The target is a PRD domain-containing protein from a Streptococcus species.

Target sequence: MSRFHSPTIVNGETESSEVEETVKMTKIIQDITSIVRLYFSKEFDTESVYYYRFITHLKFFAQRIVSNTPFEGNEDDSLLDIIIKKYNKAYQCTEKIAEMIQKSYNFTLSDEEKMYLIIHVPRIMNASTK

Starting binder sequence: QKKKKKRKRKISRIFDLLLYILYRIFLMIYRRLSKEYKEAKRRGDDREARRVERLLERLIKFYEWIEDRIVEIYLRLKHQ

Predicted structure:
Amino acid sequence: MSRFHSPTIVNGETESSEVEETVKMTKIIQDITSIVRLYFSKEFDTESVYYYRFITHLKFFAQRIVSNTPFEGNEDDSLLDIIIKKYNKAYQCTEKIAEMIQKSYNFTLSDEEKMYLIIHVPRIMNASTK
Amino acid sequence: QKKKKKRKRKISRIFDLLLYILYRIFLMIYRRLSKEYKEAKRRGDDREARRVERLLERLIKFYEWIEDRIVEIYLRLKHQ
């Protein structure tokens, strides 16, 4: 009597699940940073304050994406249009990031998550001109 | 060698947490400004709407200034 179906469904345990989560988070962060680098045709200064800050916040975003935990912020962000007008190029880059996240990870970034990216991308790219 | 790396990881986690808390505080203030702006636009109060816009600019600059200070301290500690 062969029992094929017992070992075919293995729920990840603590250690295996943590490694898998870390790999997924790293992939998401790499995908986002690749879009930023390609959009602005620049490399990051990985020793800069701005790089560390940006990567730290990308960890927060990636963790939410991996756990499929949507941001609970207010969807009605009346200030977003002001920010888009001021940081239009960063907005265009952020929309490419949002499109990729939706397509690759079936996750919708909130307006507030987009706002964060829009205000921080220009500062990284200004430091990266070096 | 291993003790030094463990200490650096703990320091990094502390600073990541500080940046997260600061981000959450920023979002609280941002959401309040968003409500004020929405109400001003509803009333057609352009003067109040422009006041909120100026506060938003100042909030963003101040928030980023604090983040920079926190990360600069972290980087100095990391390089010891």
């Amino acid at each position: 009597m062969s029992r094929f179906h017992s070992p075919t469904i293995v729920n990840g345990e603590t250690e295996s699940s943590e490694v898998e989560e870390t790999v997924k988070m790293t992939k998401i962060i790499q995908d986002i940073t690749s879009i930023v680098r390609l959009y602005f045709s620049k490399e990051f200064d990985t020793e800069s304050v701005y790089y560390y800050r940006f990567i730290t916040h990308l960890k927060f975003f990636a963790q939410r994406i991996v756990s499929n935990t949507p941001f609970e912020g207010n969807e009605d962000d009346s200030l977003l249009d002001i920010i888009i007008k001021k940081y239009n190029k960063a907005y265009q880059c952020t929309e490419k990031i949002a499109e990729m996240i939706q397509k690759s990870y079936n996750f919708t970034l909130s307006d507030e998550e987009k706002m964060y990216l829009i205000i921080h991308v220009p500062r990284i790219m200004n430091a990266s001109t070096k | 060698q291993k003790k030094k790396k463990k200490r650096k990881r703990k320091i990094s986690r502390i600073f990541d947490l500080l940046l997260y808390i600061l981000y959450r505080i920023f979002l609280m203030i941002y959401r309040r400004l968003s409500k004020e702006y929405k109400e001003a636009k509803r009333r057609g109060d352009d003067r109040e709407a422009r006041r909120v816009e100026r506060l938003l600019e100042r909030l963003i600059k101040f928030y980023e200034w604090i983040e920079d200070r926190i990360v600069e301290i972290y980087l100095r500690l990391k390089h010891q």

Every structure and binding outcome here is a computed prediction, and none has been measured.

## Mutant 1

How would you characterise the effect of S12R/Y74E on binding?

Prediction: Favourable; binding improves.

On the binder's second helix, Y74 packs against target Y52, whereas E74 forms a salt bridge with target R53. On the first helix, position 12 only grazes the target before and after, but binder D16 and L19 now engage R53 too. Acids gathering around this arginine may explain the gain, though neither substitution is tested alone. This mutant becomes the parent sequence.

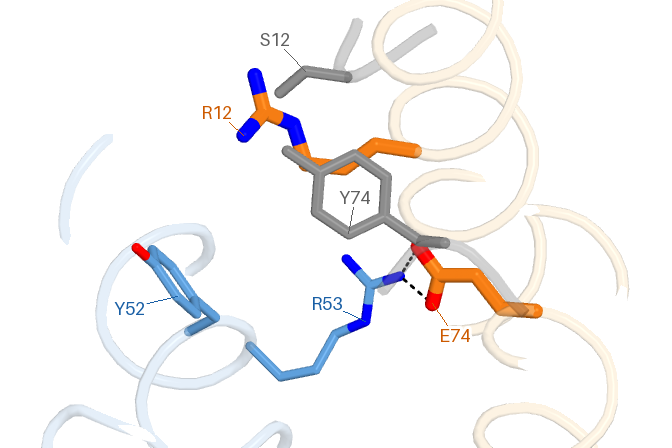
S12R/Y74E beside target Y52 and R53, with old side chains in grey, new ones in orange and target residues in blue. Dashes in these pictures mark polar contacts in a single prediction; the text follows the consensus of the predictions, so the two can differ.

## Mutant 2

What does H79A do to the binder's affinity?

Prediction: It has no discernible effect.

Neither histidine nor alanine keeps steady contact with the target from this far end of the second helix, so there is probably little to lose. The parent sequence stays.

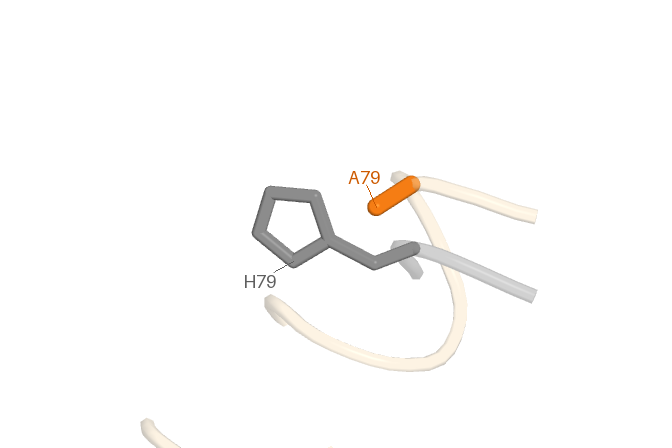
H79A, with no target residue near enough to draw.

## Mutant 3

Does the L19F mutant bind more tightly or more loosely than the parent sequence?

Prediction: More tightly.

Leucine and phenylalanine both lie against target R53 from the first helix, and binder Y23 now also packs against target H120. A flat aromatic ring can cover more of an arginine and attract its positive charge, which plausibly accounts for the improvement. L19F is carried forward.

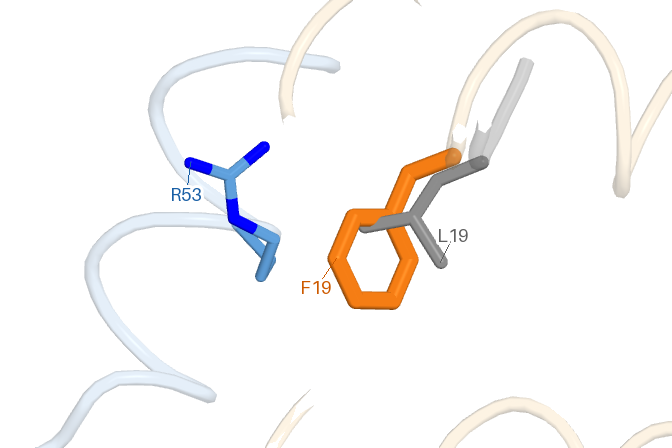
L19F beside target R53.

## Mutant 4

Is F15R/E67S tolerated without loss of affinity?

Prediction: No, affinity is lost.

Binder E67, on the second helix, hydrogen-bonds to target H120 and pairs with target R123; serine offers just a hydrogen bond to target R53. Binder R15 packs against target V49, giving up the backbone hydrogen bond from position 15 to R53. Removing an acid and adding a base probably suits this arginine-rich patch poorly. Neither substitution is kept.

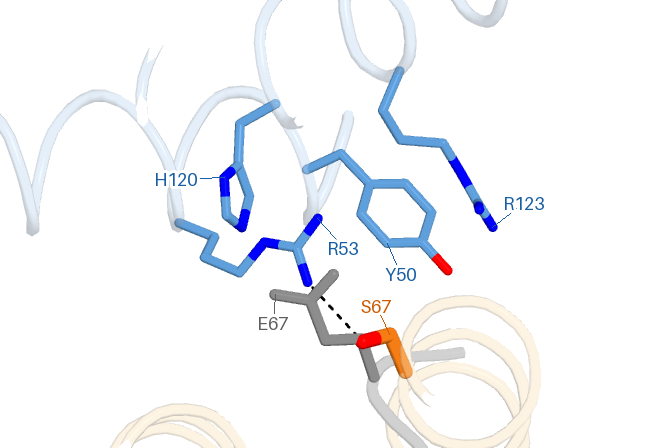
E67S with target Y50, R53, H120 and R123.

## Mutant 5

Does the E64L mutant outperform the parent sequence at binding?

Prediction: No, they perform alike.

In the parent sequence, E64 on the second helix rests against target R123 without a salt bridge. Leucine keeps that packing, reaches target H120 and adds a backbone hydrogen bond to R123, while binder Y30 loses touch with target D77. The charge at position 64 appears dispensable. The parent sequence is unchanged.

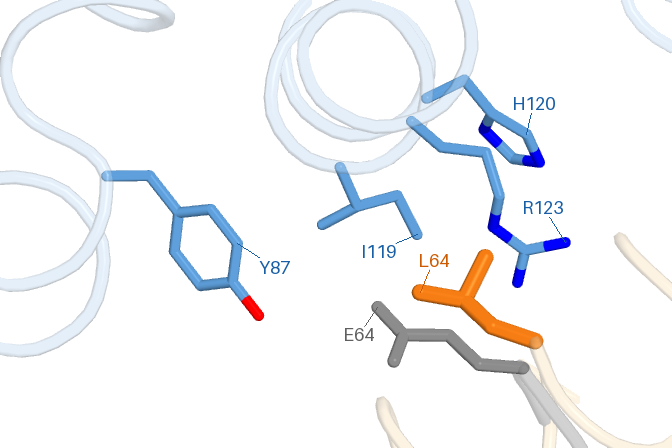
E64L with target Y87, I119, H120 and R123.

## Mutant 6

How does R31K/Y37F/E64I/D68P affect binding?

Prediction: Very unfavourably; binding suffers greatly.

No reliable bound arrangement emerges, so the new contacts cannot be read. In the parent sequence, R31 pairs with target E112, Y37 rests on target S78, L79 and I82, E64 touches target R123, and D68 bonds to target Y50 and R123. D68P is a natural suspect, since it removes an acid and puts proline inside a helix, but the blame cannot be assigned. The mutant is dropped.

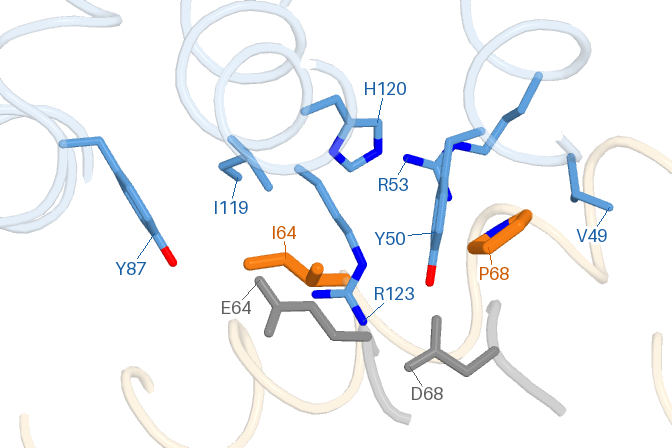
E64I and D68P with target residues including Y50, R53 and R123.

## Mutant 7

What is the effect of R31M/S34D/E64A/E74R on affinity?

Prediction: Affinity decreases sharply.

Binder S34, on the first helix, hydrogen-bonds to S78 in a target loop. Aspartate still bonds to the loop's backbone but brings a negative charge close to target D77. Binder M31 touches target N74 instead of pairing with target E112, A64 scarcely reaches target R123, and R74 loses the salt bridge to target R53. Charge matching seems to worsen in several places at once, and the parent sequence stays.

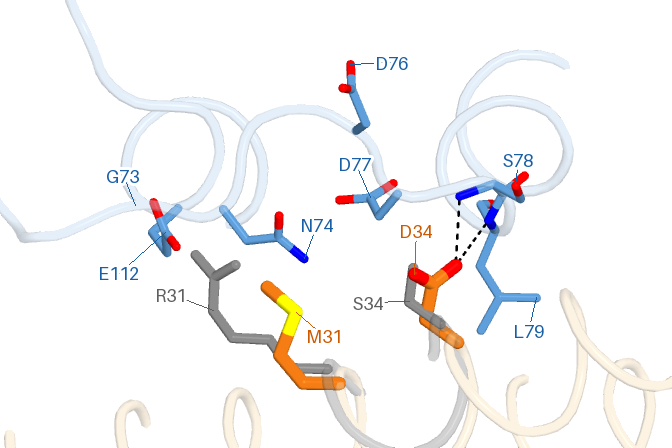
S34D and R31M with target residues including N74, D77, S78 and E112.

## Mutant 8

Compared with the parent sequence, is F15H/Y23Q a tighter or a looser binder?

Prediction: A much looser one.

Binder Y23, midway along the first helix, packs against target Y116 and H120 and hydrogen-bonds to the backbone of target E112 and Y116. Glutamine still touches Y116 and bonds to target H57, but gives up the rest. Binder H15 only brushes target R53. Losing the ring at 23 is a likely cause, although position 15 may contribute. Both substitutions are discarded.

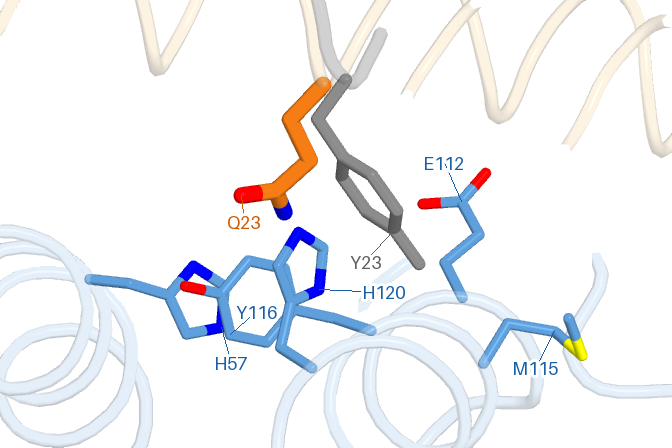
Y23Q with target H57, E112, M115, Y116 and H120.

## Mutant 9

Can the binder take R12L/D16G/K35W/E67P without losing affinity?

Prediction: No, much affinity is lost.

The binder shifts on the target. Its G16 cannot keep the salt bridge to target R53, and P67 rests on target Y50 instead of bonding to target H120 and R123. Binder L12 adds target V49 to its contact with Y52, while position 35 goes from grazing target E75 to no steady contact. Glycine and proline both destabilise helices, which may compound the loss of the acids. Nothing is carried forward.

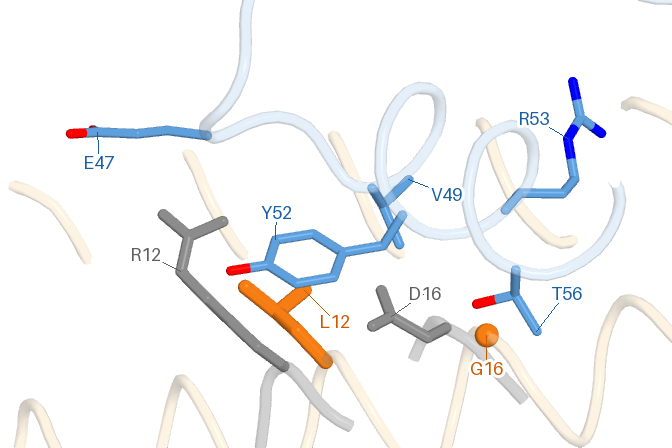
R12L and D16G near target V49, Y52, R53 and T56, with the old binder laid onto the new pose.

## Mutant 10

Is Y23R a better binder than the parent sequence?

Prediction: No, it underperforms badly.

Arginine gains a salt bridge to target E112 and a hydrogen bond to target H57, which sounds attractive. Yet it gives up the tyrosine's packing on target Y116 and H120, and binder Y30 slips from target D77 and L79. Since this is a lone substitution, it suggests that new polar contacts cannot replace an aromatic ring here. Y23 stays.

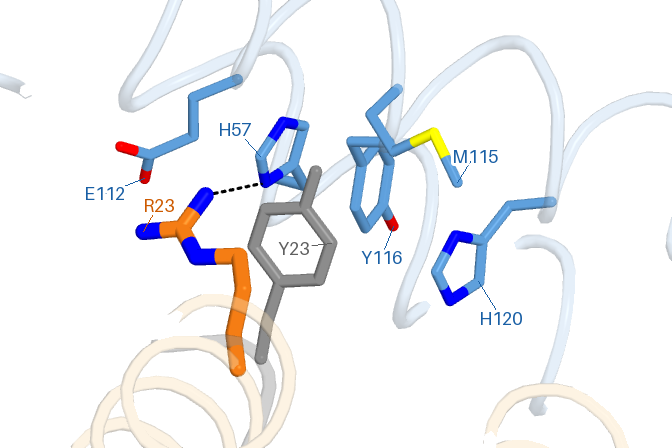
Y23R with target H57, E112, M115, Y116 and H120.

## Mutant 11

How would you describe the effect of Y23F/R24H/S34E/E53H on binding?

Prediction: Unfavourable; binding suffers.

Binder F23 keeps the packing on target Y116 and H120 but lacks the hydroxyl for hydrogen bonding. Binder H24 trades a salt bridge with target E112 for contact with target F71, and position 53 still touches target I82. Binder E34 loses the serine's bonds to target S78 and sits near target D76. As in mutant 7, an acid facing this acidic loop is a plausible liability, though not an isolated one. The mutant is set aside.

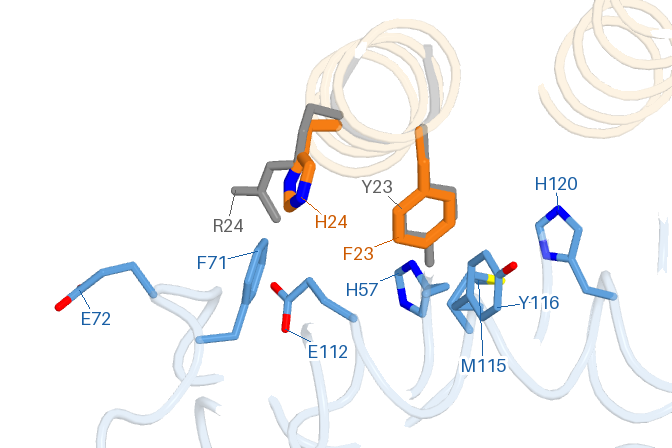
Y23F and R24H with target residues including F71, E112, Y116 and H120.

## Mutant 12

How does affinity respond to D16P?

Prediction: Affinity decreases.

Proline packs against target T56 but cannot reproduce the aspartate's salt bridge with target R53, which now pairs with binder E67. Proline also lacks the backbone NH that helps hold a helix together, so lost charge and a disturbed first helix could both matter. D16 stays.

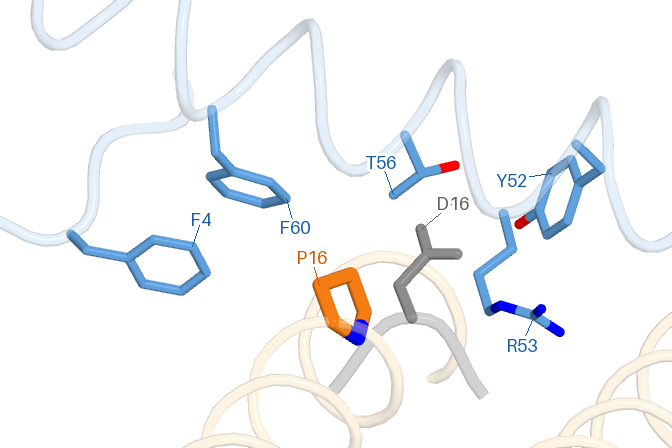
D16P with target F4, Y52, R53, T56 and F60.

## Mutant 13

Does R12E/D68H tighten or loosen binding relative to the parent sequence?

Prediction: Neither; it binds about as well.

Binder position 12 switches from packing against target Y52 to hydrogen-bonding with it. Binder H68 keeps the bond to target Y50 but loses the salt bridge to target R123. Either these charges matter little or the changes offset each other, helped perhaps by a new salt bridge from binder E57 to target K86. The parent sequence is retained.

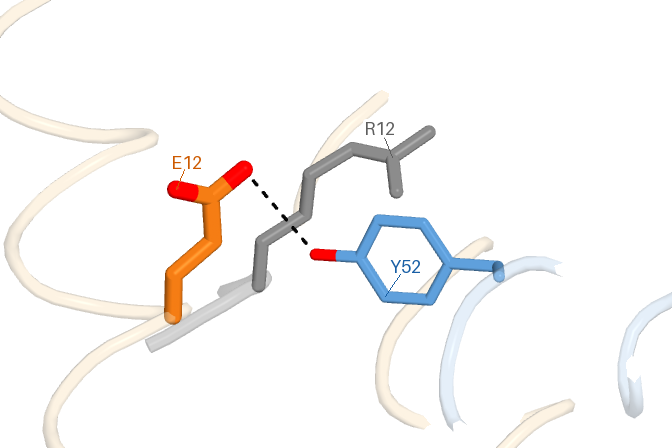
R12E beside target Y52.

## Mutant 14

Is affinity preserved with F26R?

Prediction: No, it falls steeply.

Binder F26, on the first helix, packs against target I119. Arginine makes only glancing contact with I119 and H120, the binder shifts, and its Y30 leaves target D77 and M115. A charged side chain is probably a poor partner for this hydrophobic stretch of target helix. F26 stays.

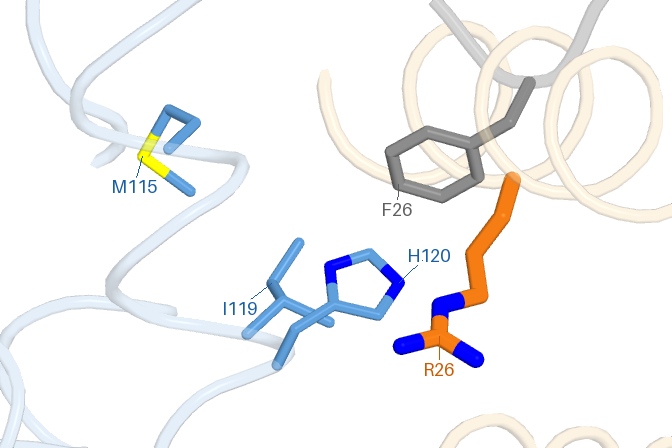
F26R with target M115, I119 and H120.

## Mutant 15

Does D16E/F19R beat the parent sequence at binding?

Prediction: No, it falls far short.

Binder E16 keeps the negative charge but loses the salt bridge to target R53, barely reaching target T56. Binder R19 still lies against R53, now setting one positive charge beside another. Repulsion where there was an aromatic ring and a salt bridge would explain the drop. Neither substitution is adopted.

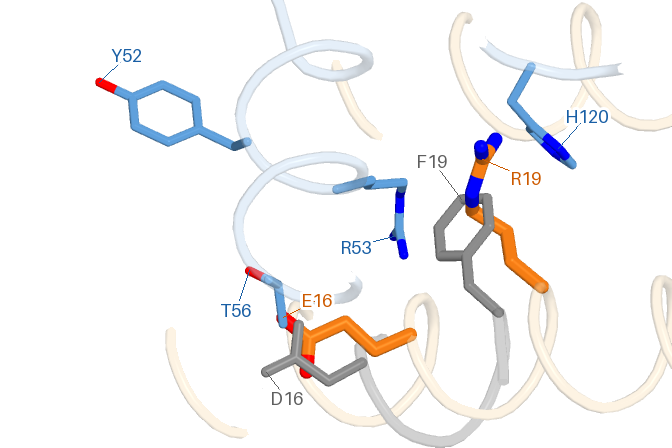
D16E and F19R with target Y52, R53, T56 and H120.

## Mutant 16

What effect does L56E/E67D have on binding?

Prediction: A strongly unfavourable one.

On the second helix, L56 packs against target L79; glutamate moves to target I82, placing a charge on a hydrophobic surface. Binder D67 pairs with target R53 and R123 but no longer bonds to target H120, and binder D16 loses R53. The misplaced charge, the shorter acid or both may be responsible. The parent sequence stays.

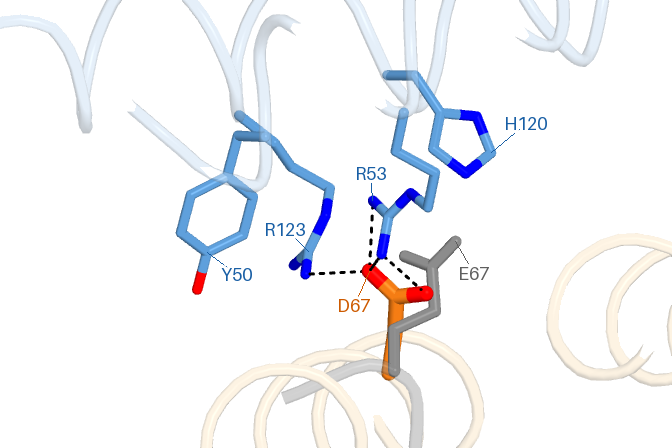
E67D with target Y50, R53, H120 and R123.

## Mutant 17

What happens to affinity with D16E/F19L?

Prediction: It decreases greatly.

Both binder residues leave target R53 for target T56, with E16 also pairing with target K59. Binder E74 loses R53 as well, although E67 picks it up. F19L undoes the gain of mutant 3, and the size of the fall hints that the longer acid at 16 is an additional cost. The mutant is dropped.

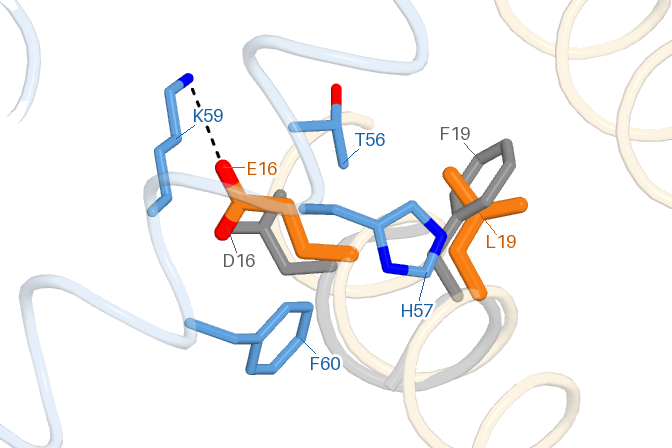
D16E and F19L near target T56, H57, K59 and F60, with the old binder laid onto the new pose.

## Mutant 18

Does Y23F/L27F/E57F/E64L bind more tightly or more loosely than the parent sequence?

Prediction: More tightly.

Binder F23 gives up the tyrosine's hydrogen bonds and its contact with target H120, and packs against target H57, E112, M115 and Y116. A turn along the helix, F27 extends the leucine's contact with E112 to target D111 and M115. On the second helix, F57 rests on target I82 and K86, where glutamate had no steady partner, and L64 still touches target R123.

Broader nonpolar packing probably drives the gain. E64L is neutral alone, which points towards the phenylalanines without singling one out. This mutant becomes the parent sequence.

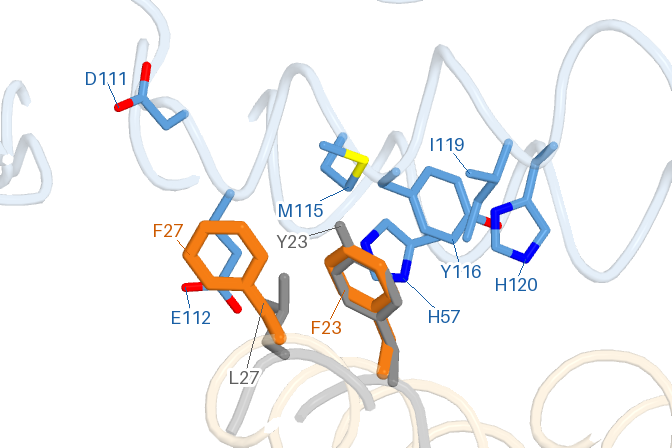
Y23F and L27F with target residues including H57, D111, E112, M115 and Y116.

## Mutant 19

Does the binder tolerate R12F/F23N/Y30I/E67N with its affinity intact?

Prediction: No, affinity is lost.

Binder Y30, on the first helix, hydrogen-bonds to target D77 and spans target L79, I83 and M115; isoleucine keeps only L79. Binder F12, N23 and N67 merely skim the target where their predecessors packed or bonded, and the salt bridge from 67 to target R123 disappears. Thinner contact at all these sites probably adds up. The parent sequence stands.

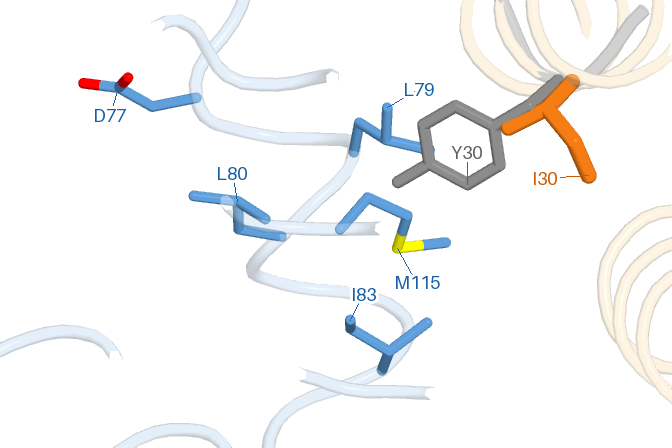
Y30I with target D77, L79, L80, I83 and M115.

## What this target wants

The best design is mutant 18, which carries S12R/L19F/Y23F/L27F/E57F/E64L/Y74E and is predicted to bind far better than the starting binder, with a confidently modelled interface.

Final binder sequence: QKKKKKRKRKIRRIFDLLFYILFRIFFMIYRRLSKEYKEAKRRGDDREARRVERLLFRLIKFYLWIEDRIVEIELRLKHQ

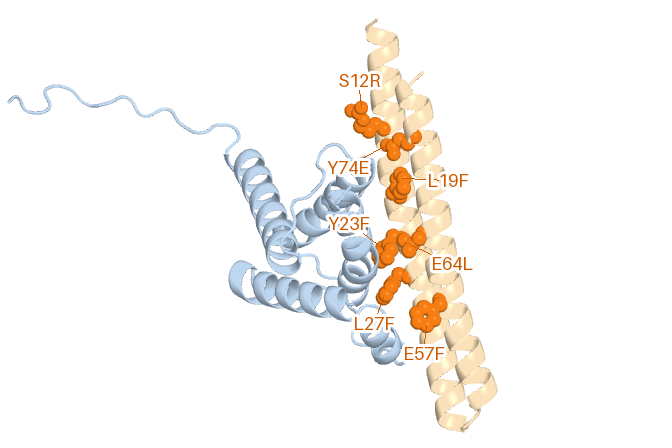
The final complex, with the target in pale blue, the binder in pale orange and side chains that differ from the start as orange spheres.

The predictions favour an aromatic centre. Binder F23, F26, F27 and Y30 cover the target helix bearing E112, M115, Y116 and I119, while binder Y30, Y37, L56 and F57 cover the patch around target L79, I82 and I83. The clearest evidence concerns positions 23 and 26, where arginine alone is very costly. Position 23 appears to need its ring but can do without a hydroxyl.

Around target R53 and R123, the predictions favour phenylalanine at binder position 19 and well-placed acids: aspartate at 16 and glutamate at 67 and 74. Length may matter as well as charge, since the mutants containing D16E or E67D fare much worse, though always alongside another substitution. At position 34, a small neutral serine seems to suit the target's acidic loop around S78. Binder positions 12, 64, 68 and 79 show some latitude.

The predictions argue against charges in the hydrophobic centre, positive side chains beside target R53, acids facing target D76 and D77, and proline within either binder helix.